# Shaping a Minibinder Against a Methylobacterium Histidine Kinase

The starting design is a minibinder of 69 residues whose three helices sit against a mostly helical patch on a histidine kinase from Methylobacterium. The target sequence may represent just one domain of that protein.

Target: MAGPMPSASPIYVVDDDPAILRSTRFLFESEGHRIVTFASGPELLSVFPGPCPRCVLLDQVMPGMEGLEVCRRLRDLDDRVPVVLITGHPSPRIRMRAREAGVPLIDKPLAFAAVVGLLAAGRIAPEPVARPAETL

Starting design: GFTPEEEERVADMVARLRDILHTIRTAGGGERDRALREFIELYNQLMDFAEAAGATEAEEADIERRIKN

Predicted complex (target, then binder):
């Protein structure tokens, strides 16, 4: 971010590991992004309905409520919120489940670089544009 | 504050983190991925060290400013 004004809409990051939240916040802030961190799925869900973030970076493997379940519940609250699933332990099963849910999956630590690149290119936006349920 | 020995270690880790951050910003592919992993590990080591040394919130914020700038 070369300008003096950071993006107004924050990136939400959900991970139960405080070291990951701390380092991830630093990396995104160093590129001029506003970050809000959450330590759990329920904590994230508690702020919805609410303002739509630029995206939610959502850890898949968390105690209590895994990322795909958080995503499902978030969709019930606000289906426009862009979600990217992240994992430190990718597997064919996790990739299959993310694909079946229609949720992009990025491996840690690649999530930072991938998301920064996609945001800079304008490739992450609230989804979906055509939403039949929203028209009702 | 930090003792002189603690400050020397903090300054060294800050310098290394600044170099890694530059690599993250300029490299691609596997080199960037490795630099990201190194950054996360060293950053957390630095912040853990600072906390163990009794750093205040203001001192931690200053460390972070030194890495970014």

Every structure and every effect on binding described here is computed rather than measured.

The binder's second helix supplies most of the interface. At one end, its D33, L36 and R37 rest on a patch formed by target P109, L110, F112 and A113. In the middle, binder F39, I40 and Y43 cover the surface around target S23, F26 and L27. Farther along, binder N44, M47, D48 and E51 gather around target R22, the acidic pair forming salt bridges with it.

The other helices flank this strip. From the first, binder R25 reaches target S30 and E31, while from the third, binder E64, I67 and K68 lean against target F26. Each mutant is made from the running best, initially the starting design, and compared with it.

## The central helix and its flanks

The first mutant carries Y43F, and its predicted binding is stronger than that of the starting design. In the middle of the second helix, either ring lies against target R22, S23 and F26. The replacement removes only a hydroxyl group, which suggests that the site suits a nonpolar ring better than one whose polar tip must give up water. Y43F is carried forward.

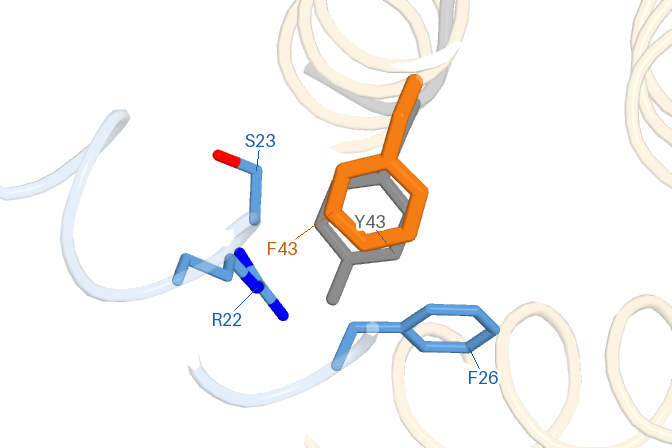
Y43F beside target R22, S23 and F26, with the old side chain in gray, the new one in orange and target residues in blue. In every panel, a dashed line is a polar contact in that particular model; a bond that most other predictions lack is treated as absent in the text.

If R25K, L36I and E41P were made together, binding would probably improve. Binder K25 touches target S30 but lacks the arginine's hydrogen bond there and its salt bridge to target E31. Binder I36 keeps target F112 and A113 while losing the leucine's contact with target L27, and position 41 has no lasting contact before or after.

Elsewhere, binder L21 reaches target F26, binder R37 shifts from target P109 to L110, and binder R32 leaves target A113. Proline may adjust how the second helix sits, but no replacement can be credited alone. All three enter the running best.

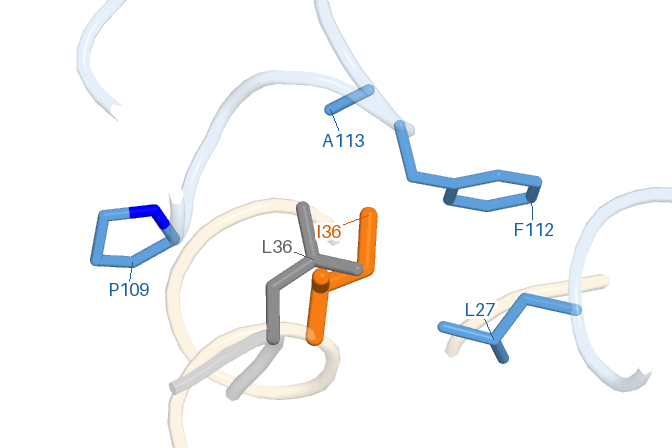
L36I with target L27, P109, F112 and A113.

After F43V and E60R, predicted binding deteriorates sharply. Valine still meets target S23 and F26 but falls short of target R22. On the third helix, the charge reversal at position 60 removes a salt bridge to that same arginine. Both replacements thus withdraw support from target R22, a plausible source of the loss, and neither is kept.

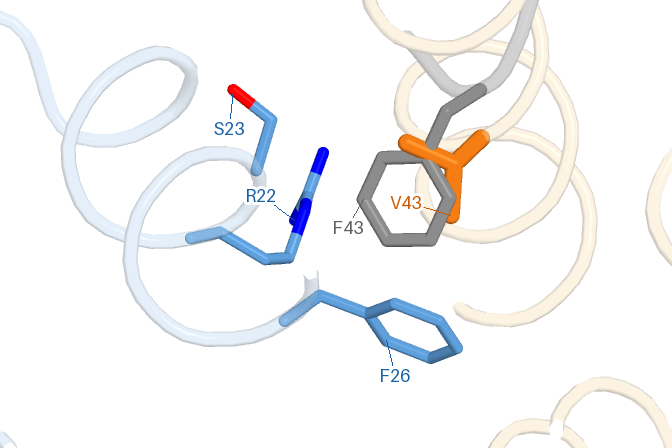
F43V with target R22, S23 and F26.

## Around target F26 and A19

The next mutant combines L21W, F39W and K68Y, and its modelled binding is far weaker than that of the running best. The original side chains converge on target F26 from all three helices, whereas the mutant has no reliable placement on the target. Enlarging them together may overcrowd the space around that ring. The set is discarded.

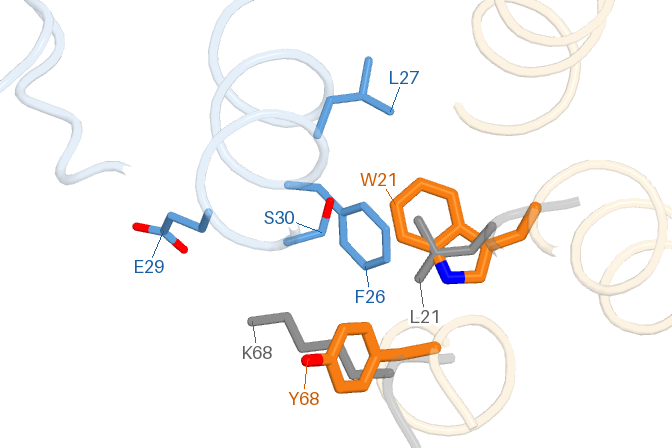
L21W and K68Y with target F26, L27, E29 and S30.

With K25E, N44D and I67V, binding would probably be compromised. Binder position 25 trades its contact with target S30 for a glancing approach to target E31, where like charges could repel. Binder D44 only grazes target A19 and S23, as the asparagine does, and binder V67 stays against target F26. The added negative charge may be responsible, though the effects are not separated. The running best stands.

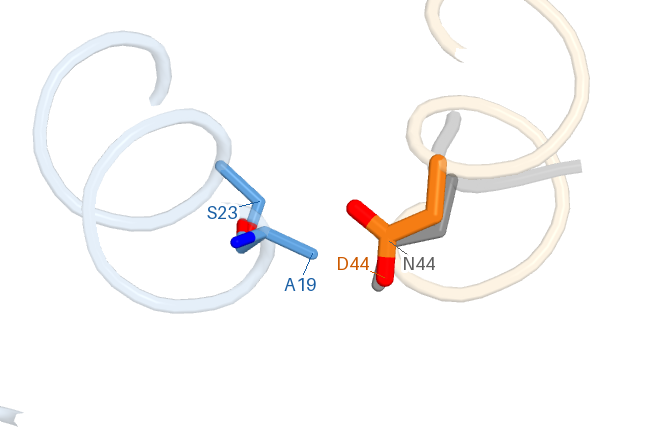
N44D with target A19 and S23.

Computed binding improves after E64R and K68A. Both third-helix positions remain against target F26, and the new contacts appear on the second helix. Binder I40 reaches target S23, while binder N44 forms a hydrogen bond to the backbone of target A19 and uses its own backbone to bond with target R22. The pair may let the central helix settle more snugly, and both replacements are carried forward.

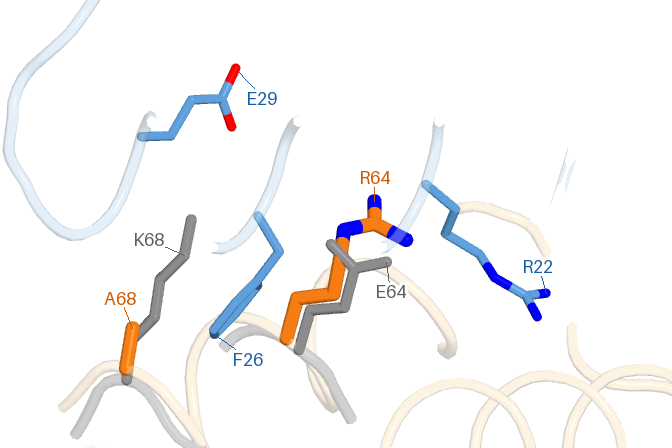
E64R and K68A with target R22, F26 and E29.

N44D is now assessed alone, and its predicted binding is weaker than that of the running best. Aspartate still touches target A19 and gains a salt bridge with target R22, but the asparagine's hydrogen bonds to both residues disappear. An amide can donate a hydrogen bond to a backbone carbonyl, which a carboxylate cannot do. That network appears to be worth more than an extra charge pair, so binder N44 stays.

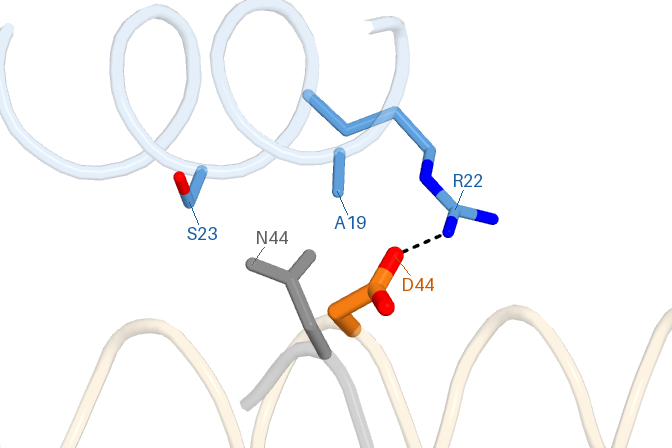
N44D with target A19, R22 and S23.

## The aromatic center

If F39H and I67W were introduced, binding would probably be severely compromised. In the running best, binder F39 lies against target F26 and L27, and binder I67 also borders target F26. The mutant finds no dependable binding arrangement. A polar histidine may suit this oily surface poorly, or tryptophan may be too bulky, and neither is retained.

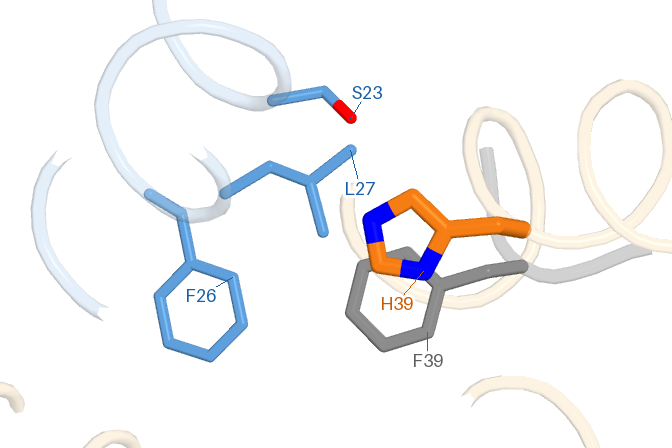
F39H with target S23, F26 and L27.

Following F39Y and E51Q, modelled binding deteriorates greatly. No trustworthy complex emerges, so the new contacts are unknown. Beforehand, binder E51 only brushes target R22, while binder F39 is seated against target F26 and L27. This makes the added hydroxyl the likelier cause, although the lost charge cannot be excluded. The running best is unchanged.

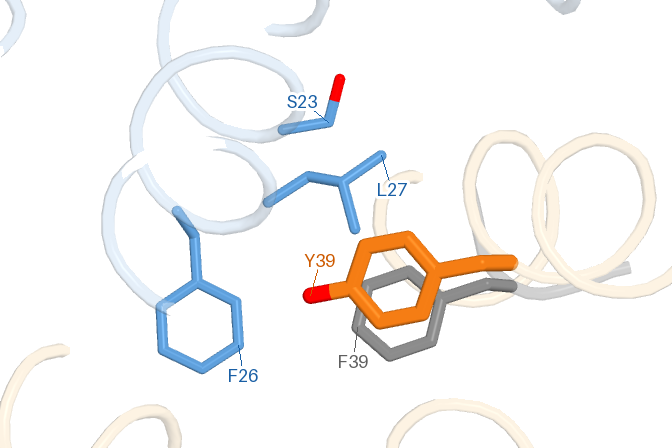
F39Y with target S23, F26 and L27.

For the mutant bearing R37I, F39I and R64W, expected binding is far weaker than that of the running best. Binder I37 keeps target L110 but loses P109, and binder I39 keeps target F26 but loses L27. The tryptophan touches the target's own R25 as well as its F26, yet binder L21 and A68 leave that ring, and binder I40 leaves target S23. The added bulk at the edge apparently cannot offset looser packing elsewhere, and the set is dropped.

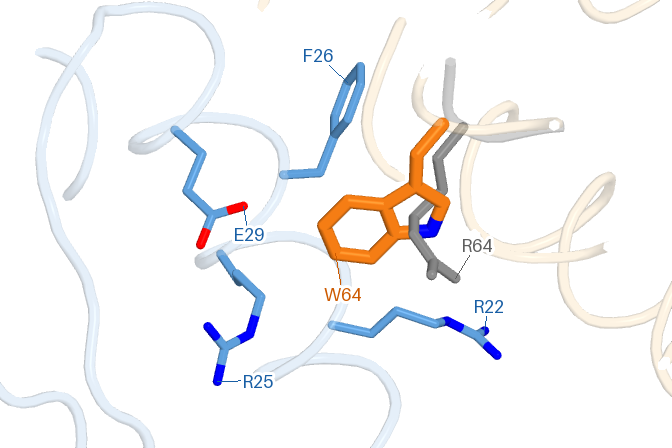
R64W with target R22, R25, F26 and E29.

Were F43L made alone, binding would probably suffer greatly. Like valine earlier, leucine retains target S23 and F26 but misses target R22. Binder A68 also loses touch with target F26. This single replacement indicates that hydrophobicity is not enough at position 43, where the reach and flat face of the ring seem to matter. Phenylalanine is retained.

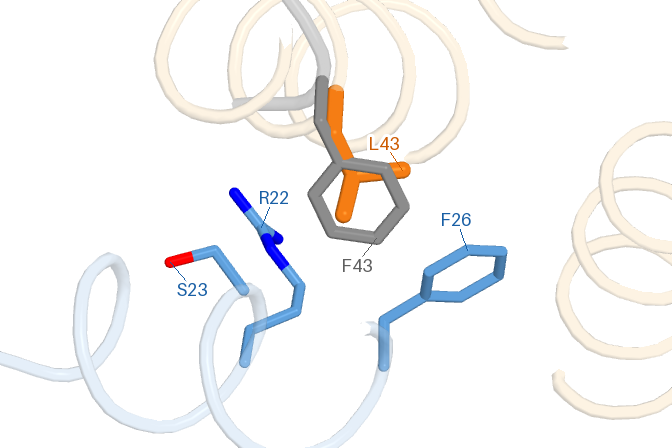
F43L with target R22, S23 and F26.

## Across the site, from target R22 to S30

After K25I, N44M and D48Y, predicted binding falls steeply. In the running best, binder K25 forms a hydrogen bond to the backbone of target S30, binder N44 bonds with target A19 and R22, and binder D48 makes a salt bridge with target R22. The mutant cannot be placed with confidence, plausibly because its more hydrophobic side chains remove polar anchors at both ends of the site. It is set aside.

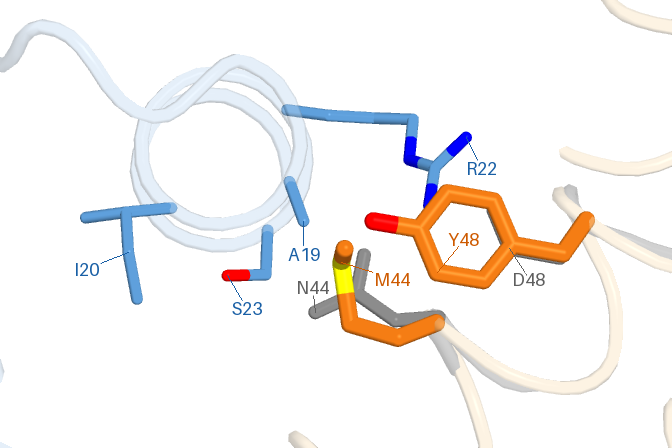
N44M and D48Y, laid onto the earlier design's pose, with target A19, I20, R22 and S23.

The next mutant carries F43H, R64I and I67V, and its computed binding is far weaker than that of the running best. Histidine keeps target R22 and F26 and forms a hydrogen bond to target S23, while both third-helix replacements still meet target F26. Binder N44 gains a bond to target S23 and loses its backbone bond to target R22. These contacts do not explain so large a loss, though burying a polar ring may be costly. Nothing is carried forward.

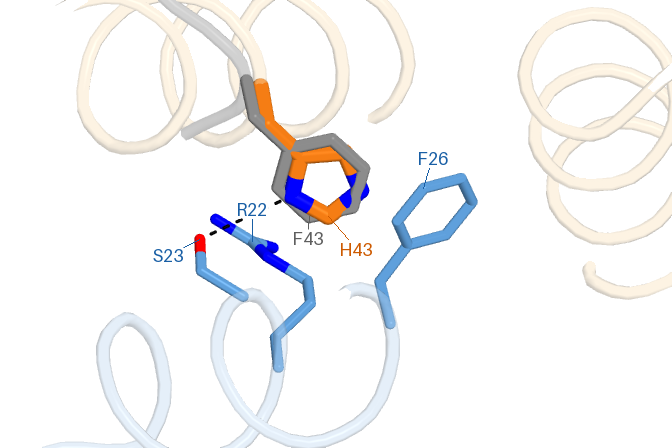
F43H with target R22, S23 and F26.

If K25E, R37E and I40D were made, binding would probably be badly impaired. The original residues touch target S30, target P109 and L110, and target S23 and L27, respectively, and no convincing complex forms once they are replaced. Aspartate at position 40 would put a charge against a target leucine, and glutamate at position 25 could repel target E31. Either might contribute, and the running best stays.

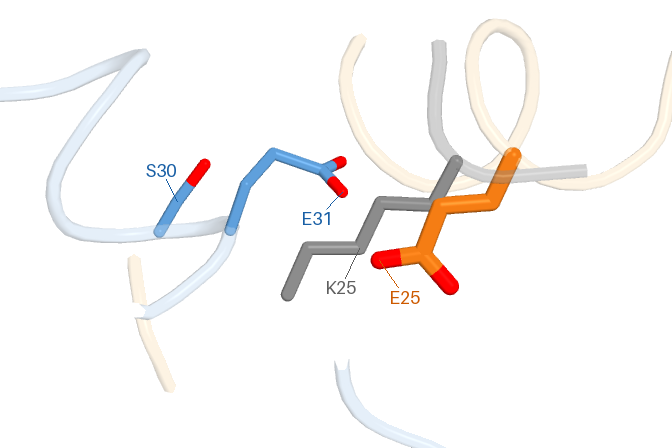
K25E, laid onto the earlier design's pose, with target S30 and E31.

Modelled binding deteriorates sharply after K25R and F43Q. The running best uses these positions to contact target S30 and target R22, S23 and F26, but the mutant's placement is too uncertain to interpret. Since the starting design accommodates arginine at position 25, suspicion falls mainly on exchanging the ring for a flexible polar chain. Neither replacement is kept.

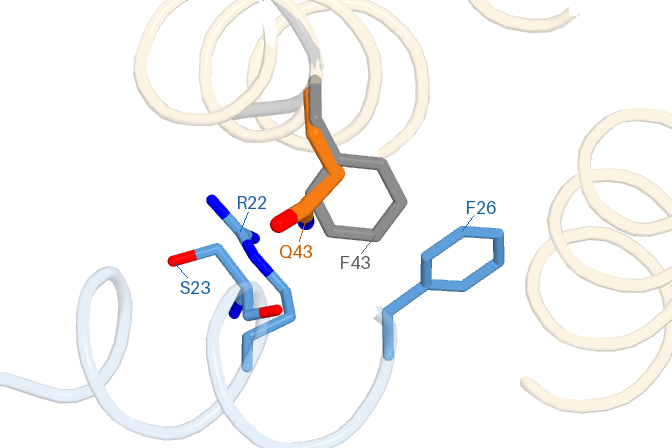
F43Q, laid onto the earlier design's pose, with target R22, S23 and F26.

## The first helix

For the E8V mutant, predicted binding is on par with that of the running best. Neither glutamate nor valine makes a lasting target contact from this first-helix position, which fits the neutral result. Binder R32 gains a contact with target A113 without evident benefit, and the replacement is not adopted.

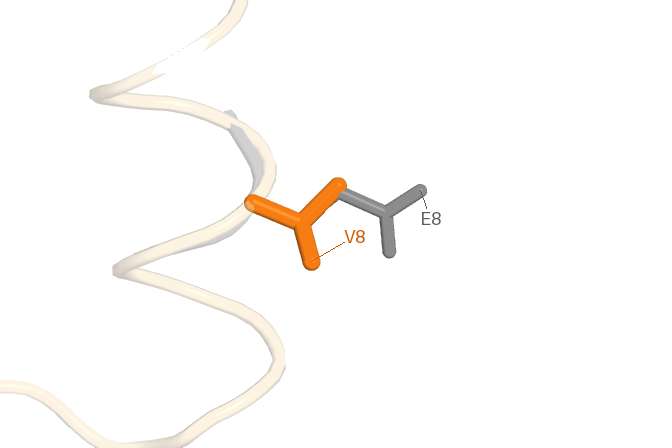
E8V, with no target residue close enough to be drawn.

## What the target wants from a binder

The best design overall is the mutant that introduces E64R and K68A on top of Y43F, R25K, L36I and E41P. Its interface is modelled with confidence, and its predicted binding is far stronger than that of the starting design.

Final design: GFTPEEEERVADMVARLRDILHTIKTAGGGERDRAIREFIPLFNQLMDFAEAAGATEAEEADIRRRIAN

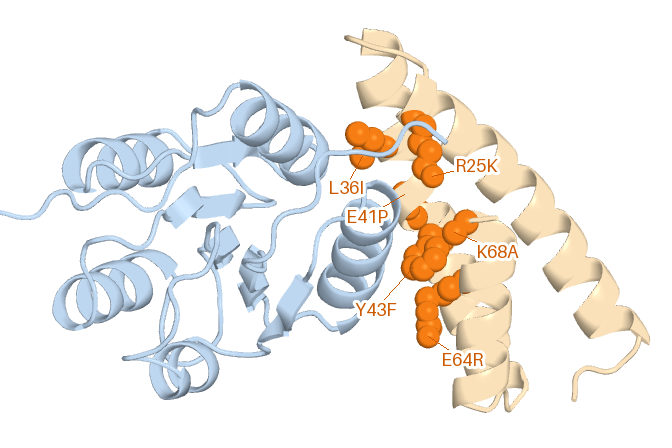
The whole final complex, with the target in pale blue, the binder in pale orange and the side chains that differ from the start as orange spheres.

The predictions favor a nonpolar center of binder F39, I40 and F43 over target S23, F26 and L27. The evidence is clearest at position 43, where phenylalanine outperforms both tyrosine and leucine in single replacements. Phenylalanine also appears preferable at position 39, although every alternative there comes with other changes. Binder L21, R64, I67 and A68 complete the enclosure of target F26, while binder D33, I36 and R37 cover the patch from target P109 to A113.

At the edges, the predictions favor specific polar partners: a neutral amide at binder position 44 for target A19 and R22, alongside the retained D48 for target R22 and K25 for target S30. They argue against smaller or more polar side chains at binder positions 39 and 43, and against aspartate at 44. Less certainly, since the evidence comes from combined replacements, they also disfavor acids at binder positions 25 and 40, hydrophobic substitutes for the polar anchors, and tryptophans crowded around target F26.